# Nanobody mutations at an acidic site on a Nocardiopsis protein

An aspartate in a loop near the target's C-terminus was the landmark of this site, with arginine, tyrosine, alanine and leucine side chains from the starting nanobody gathered around it. The target was a Nocardiopsis polyketide cyclase/dehydrase/lipid transport protein. Nothing here was measured; all structures and binding effects were computational predictions.

Target sequence: MSEQSSAAGAAGAPLSGLGGMLSRVEFIEVSASLDEVACAFRGFPEMVREWSNASGSFEFRIESDDKLVGKIHVHIEEIISGPYSTAIDVFESTWSENPGKVKFIFYLISRRTRWEVASRFDGNDHPLAFRPLQE

Starting nanobody: DVQLVESGGGLVQAGGSLRLSCAASGFTISNYRTYWGRQAPGKGREWVSGIGRSGFKLAYASSVKGRFTISRDNAKNTLYLQMNNLKPEDTALYYCAKAGLGGDYKLYWGQGTQVTVSS

Numbering ran sequentially along each chain, with no antibody scheme. That aspartate, Asp122, formed a salt bridge with binder Arg33 and a hydrogen bond with binder Tyr35. Target Phe27 touched both CDR1 and CDR3, while CDR2 covered the strands carrying target His75, Glu77 and Asp89. All mutations were in the binder, and each variant was built on and compared with the best design so far, the baseline.

## The base of CDR3 and the aromatic contacts

Y108Q replaced a tyrosine at the end of CDR3 that had no consistent contact with the target. The predicted verdict was greatly reduced binding. The variant could not be placed reliably on the target, and the contacts did not explain why. The ring may have supported the loop's own structure.

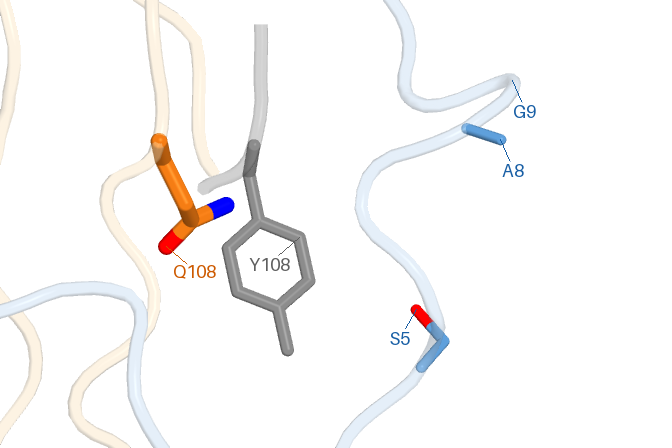
Y108Q near target Ser5, Ala8 and Gly9, with the old side chain in gray, the new one in orange and target residues in blue. Each close-up shows one of several predicted models, with close polar atoms joined by dashes; the discussion ignores those that don't recur across predictions.

Y35W/F56L changed two aromatics. In CDR1, Tyr35 lay against target Val25 and Asp122, hydrogen bonding to the latter; in CDR2, Phe56 rested on target Glu59, His75 and Phe91. Had this pair gone ahead, the baseline would have been the better predicted binder by far. No credible docking emerged. Tryptophan lacks the hydroxyl and adds bulk, while leucine offers less surface than phenylalanine, so either could have been responsible.

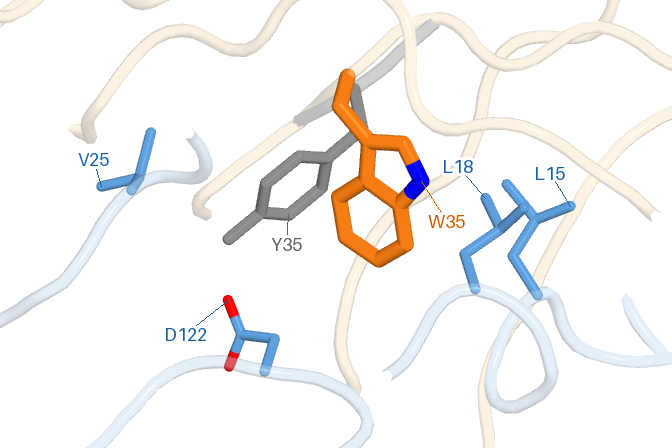
Y35W with target Leu15, Leu18, Val25 and Asp122.

K98Q removed the charge from a lysine at the start of CDR3 that only grazed target Gln4. With it in place, predicted binding rose, and this became the baseline. Gln98 had no lasting target contact, but the nanobody shifted, and its Arg33 and Arg53 both gained salt bridges to target Glu29. The benefit was probably indirect, arising from how this particular design sat on the site.

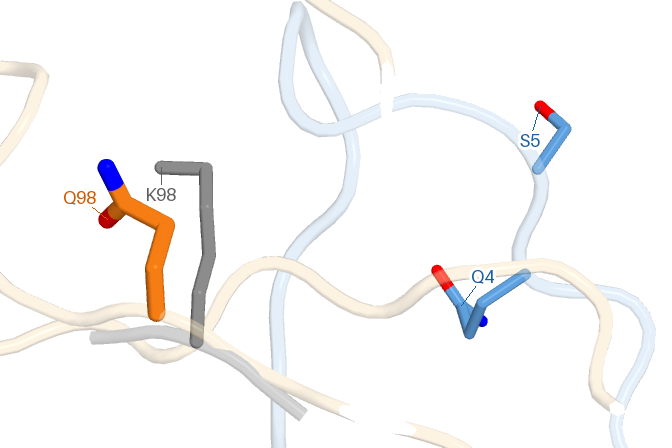
K98Q with target Gln4 and Ser5.

N31D/Y35F/L107F altered CDR1's Asn31, which touched target Ile80, along with Tyr35 and CDR3's Leu107, which lay against target Asp122 and Gly123. By the model's reckoning, this was a much weaker binder than the baseline, with no dependable binding mode. Plausible costs included extra negative charge near an acidic surface, loss of the hydroxyl that bonded to Asp122, and crowding at binder position 107. They could not be separated.

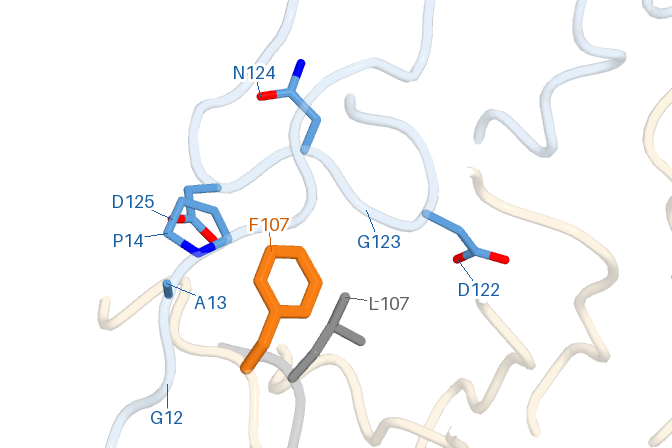
L107F with target Pro14, Asp122, Gly123 and Asn124.

Y35F/F56M/L101I again removed the hydroxyl facing target Asp122, exchanged the ring on target His75 and Phe91 for methionine, and altered a CDR3 leucine with no regular partner in this baseline. With these installed, the nanobody was predicted to be a far inferior binder, and its position was unresolved. Y35F was a suspect, being shared with the preceding variant, but it was never tested alone.

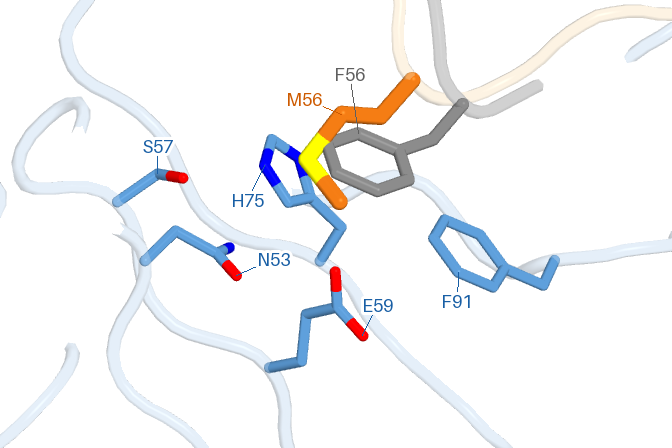
F56M with target Glu59, His75 and Phe91.

## CDR1 and CDR3 around target Phe27 and Glu29

L101D put a carboxylate in place of that same unpartnered leucine. The modelled complex seemed much more loosely bound and had no trustworthy arrangement. Lost contacts could not account for this. Aspartate may have been repelled by the acidic target, or may have changed the conformation of CDR3.

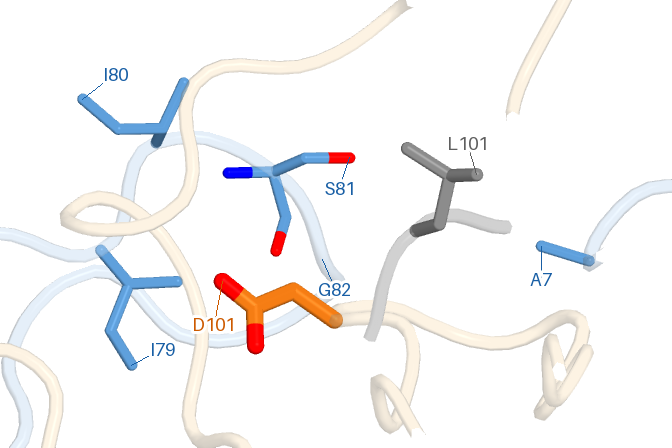
L101D with target Ala7, Ile79, Ile80, Ser81 and Gly82.

R33H/G100Y replaced CDR1's Arg33, which lay on target Phe27 and paired with Glu29 and Asp122, and CDR3's Gly100, which brushed target Ser81. The computed verdict was sharply reduced binding, without a reliable structure for the complex. Histidine is shorter than arginine and mostly neutral, so it probably could not sustain the salt bridges. Tyrosine in place of glycine could also have strained the loop.

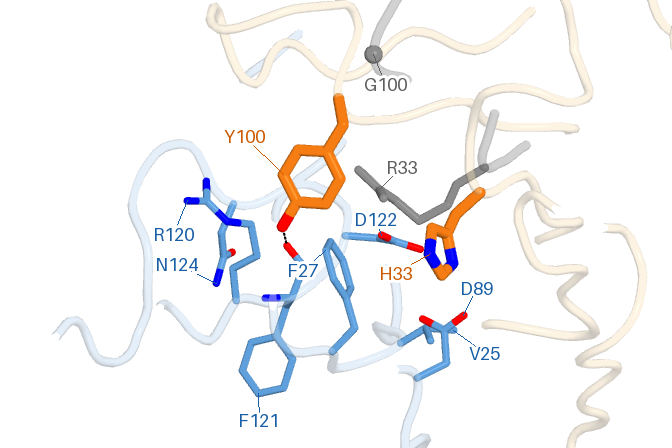
R33H/G100Y with target Val25, Phe27, Arg120 and Asp122.

Y105F removed just a hydroxyl from CDR3. Tyr105 had packed against target Phe27, Glu29 and Arg120, hydrogen bonded to Glu29, and made a main-chain hydrogen bond with target Gly123. If adopted, this mutation was expected to leave the baseline much the better binder. The variant found no convincing placement. Since phenylalanine retains both ring and backbone, the likeliest cause was the missing hydrogen bond to Glu29, which would leave a carboxylate beside a purely nonpolar side chain.

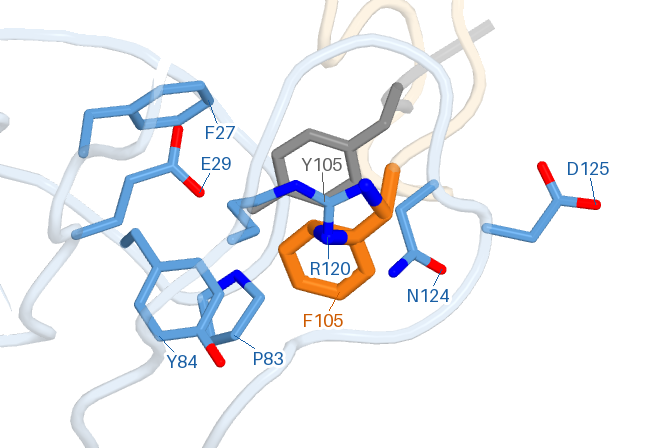
Y105F with target Phe27, Glu29, Tyr84 and Arg120.

R33E/Y35H changed both CDR1 residues that bonded to target Asp122, which also covered target Phe27 and Val25 respectively. With the pair in place, predicted binding fell steeply, and no new contacts could be assigned. Glutamate would have faced target Glu29 and Asp122 with a like charge, making repulsion a reasonable explanation. The shorter histidine may also have failed to reach the aspartate.

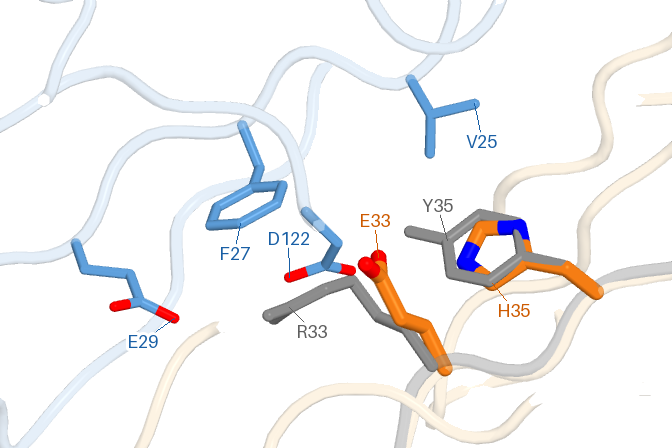
R33E/Y35H with target Val25, Phe27, Glu29 and Asp122.

R33H alone replaced the arginine spanning target Phe27, Glu29 and Asp122 while leaving binder Gly100 intact. The model rated it a far weaker binder than the baseline and could not settle on an orientation. This isolated position 33: histidine was enough for a large loss without G100Y. An aromatic ring apparently could not substitute for arginine's reach and charge.

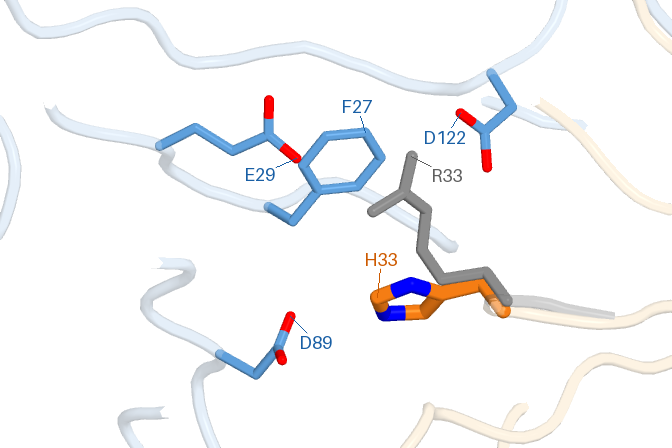
R33H with target Phe27, Glu29, Asp89 and Asp122.

## Small residues in CDR2 and CDR3

G52V/Q98K/A99S enlarged a CDR2 glycine, restored the original Lys98 and added a hydroxyl at position 99. Neither Gly52 nor Gln98 had a steady partner, whereas Ala99 sat against target Asp122. With all three installed, the nanobody proved a superior binder in the prediction and became the baseline.

Val52 now packed against target Asp89, Ser99 only skimmed Asp122, and Lys98 made no consistent contact. The nanobody shifted, losing the salt bridges from its Arg33 and Arg53 to target Glu29 and from its Lys65 to target Glu97. Valine may have filled a gap, although no mutation could be credited individually. Evidently neither Gln98 nor those bridges were indispensable.

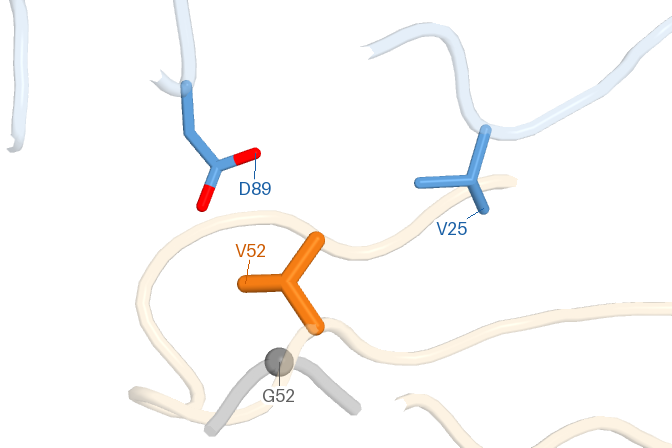
G52V with target Val25 and Asp89.

G102V added a branched side chain to a CDR3 glycine that lightly touched the target loop at Ile79, Ser81 and Gly82. The predicted complex seemed more loosely bound, so glycine stayed. Val102 did pack against those same residues, but fuller contact brought no benefit. Valine restricts the backbone far more than glycine does, and that cost may have outweighed the packing.

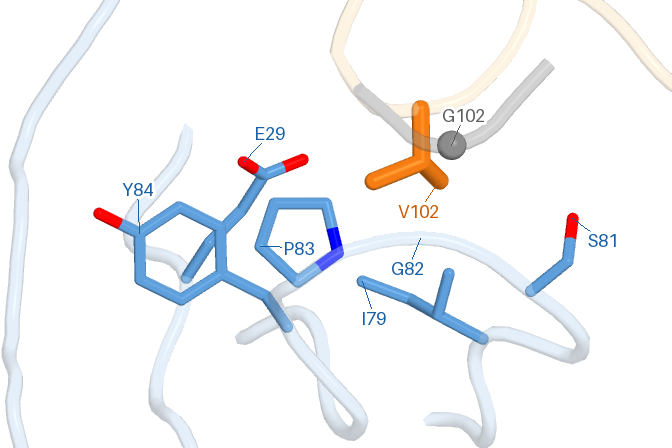
G102V with target Ile79, Ser81, Gly82 and Pro83.

## The surface facing target Val25 and Phe27

R33M/G50Y replaced Arg33, which in this baseline lay on target Phe27 and paired with Asp122, and CDR2's Gly50, which just reached target Val25. The verdict from the calculation was greatly reduced binding, with no well-defined complex. Methionine is long and flexible but cannot form a salt bridge, and tyrosine may have been too large for the space beside Val25. Either or both could have mattered.

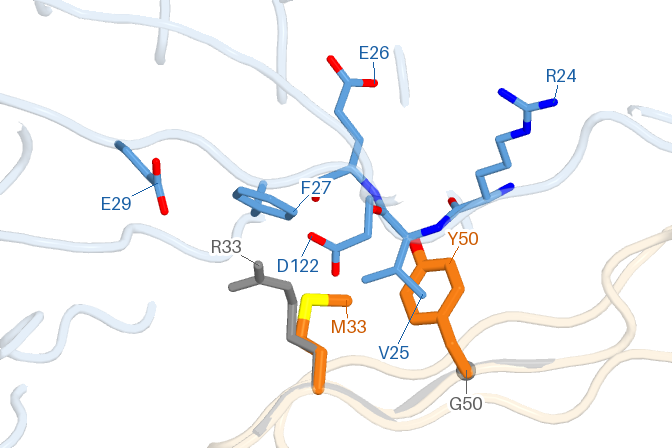
R33M/G50Y with target Arg24, Val25, Phe27 and Asp122.

G26S/R33T combined a change at a CDR1 glycine lacking regular target contact with a short polar replacement for the arginine on target Phe27 and Asp122. Had it gone ahead, the baseline would have remained much the stronger binder in the model. The variant's placement was uncertain. Threonine probably lacked the length and charge to engage the aspartate, although an effect of G26S could not be excluded.

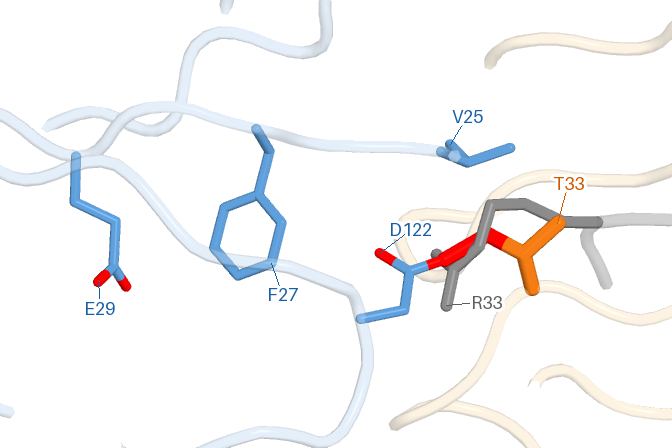
R33T with target Val25, Phe27, Glu29 and Asp122.

R33H was then tried on this baseline, where the arginine contacted target Phe27 and Asp122 but no longer bridged to Glu29. With histidine in place, computed binding again fell sharply, and no clear docking remained. The repeat suggested that arginine's value did not depend on the Glu29 bridge, pointing instead to its pairing with Asp122 and its contact with Phe27.

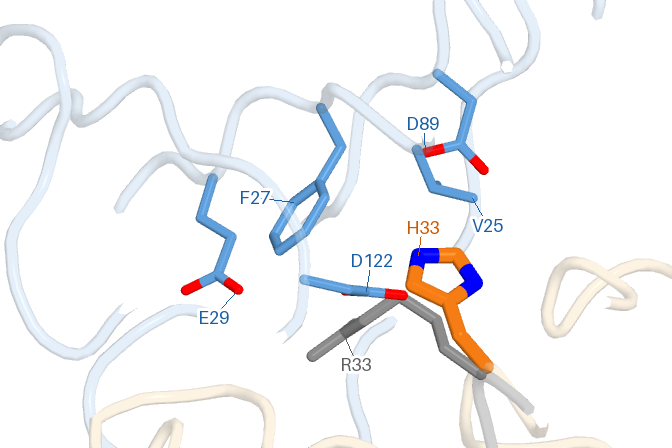
R33H with target Val25, Phe27, Glu29, Asp89 and Asp122.

## The flanks of CDR2 and CDR3

L58I/K106R made two conservative exchanges. CDR2's Leu58 had no persistent target contact, and CDR3's Lys106 leaned on target Pro14. By the model's reckoning, the variant was a stronger binder than the baseline, and both mutations were kept.

Ile58 made only glancing contact with target Glu92, and Arg106 had no stable partner. Elsewhere, binder Arg33 regained its salt bridge to target Glu29, framework Tyr60 settled on target Thr94, and framework Lys65 paired again with target Glu97. Binder Lys57 lost its hydrogen bond to the backbone of target Val90. The gain probably came from adjustments across the interface and could not be assigned to either mutation.

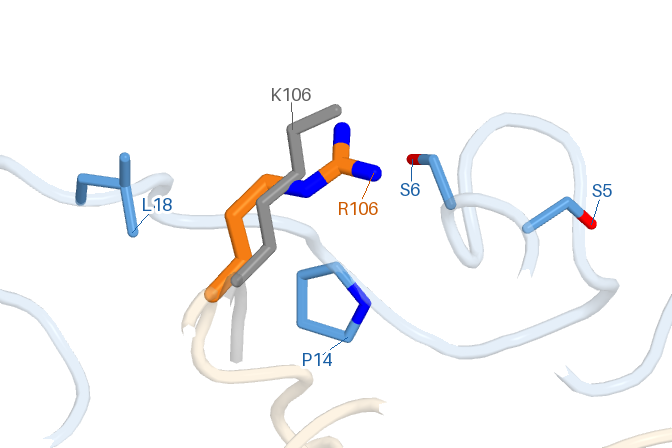
K106R with target Ser5, Ser6, Pro14 and Leu18.

## The whole interface

The L58I/K106R variant was the best overall, carrying G52V/L58I/A99S/K106R relative to the start. It was predicted to bind far better than the starting nanobody, and its interface was modelled with confidence.

Final nanobody: DVQLVESGGGLVQAGGSLRLSCAASGFTISNYRTYWGRQAPGKGREWVSGIVRSGFKIAYASSVKGRFTISRDNAKNTLYLQMNNLKPEDTALYYCAKSGLGGDYRLYWGQGTQVTVSS

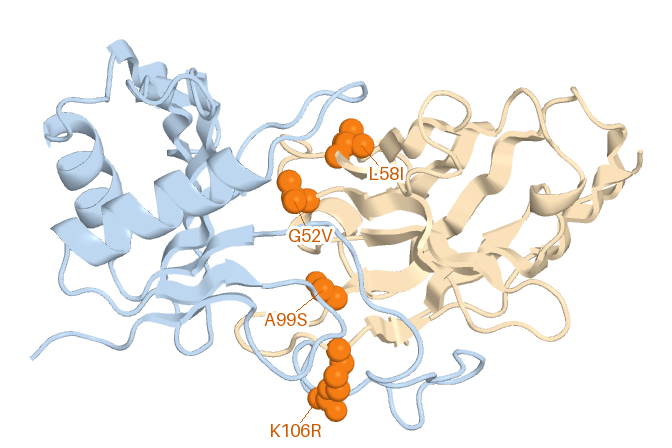
The whole final complex, with the target in pale blue, the binder in pale orange and side chains that differ from the start as orange spheres.

The predictions favored a binder that met this target's carboxylates with positive charges and hydrogen bond donors while covering the neighboring nonpolar residues. The clearest evidence supported a long, cationic Arg33 against target Phe27 and Asp122, and a hydroxyl-bearing Tyr105 against target Glu29. Support for Tyr35 at target Asp122, aromatic Phe56 over target His75 and Phe91, and compact Val52 beside target Asp89 came only from combined mutations. Binder Arg53, Lys57 and Lys65 paired with target Glu77, Glu92 and Glu97 respectively, and framework Trp47 covered target Met21, Ser23 and Arg24, but none of these was varied.

The predictions argued against shortening or neutralizing binder Arg33, stripping hydroxyls from the interface tyrosines, introducing acidic side chains and putting valine in place of Gly102. They also favored keeping binder Leu101 hydrophobic and Tyr108 aromatic, even though both touched the target only sparingly.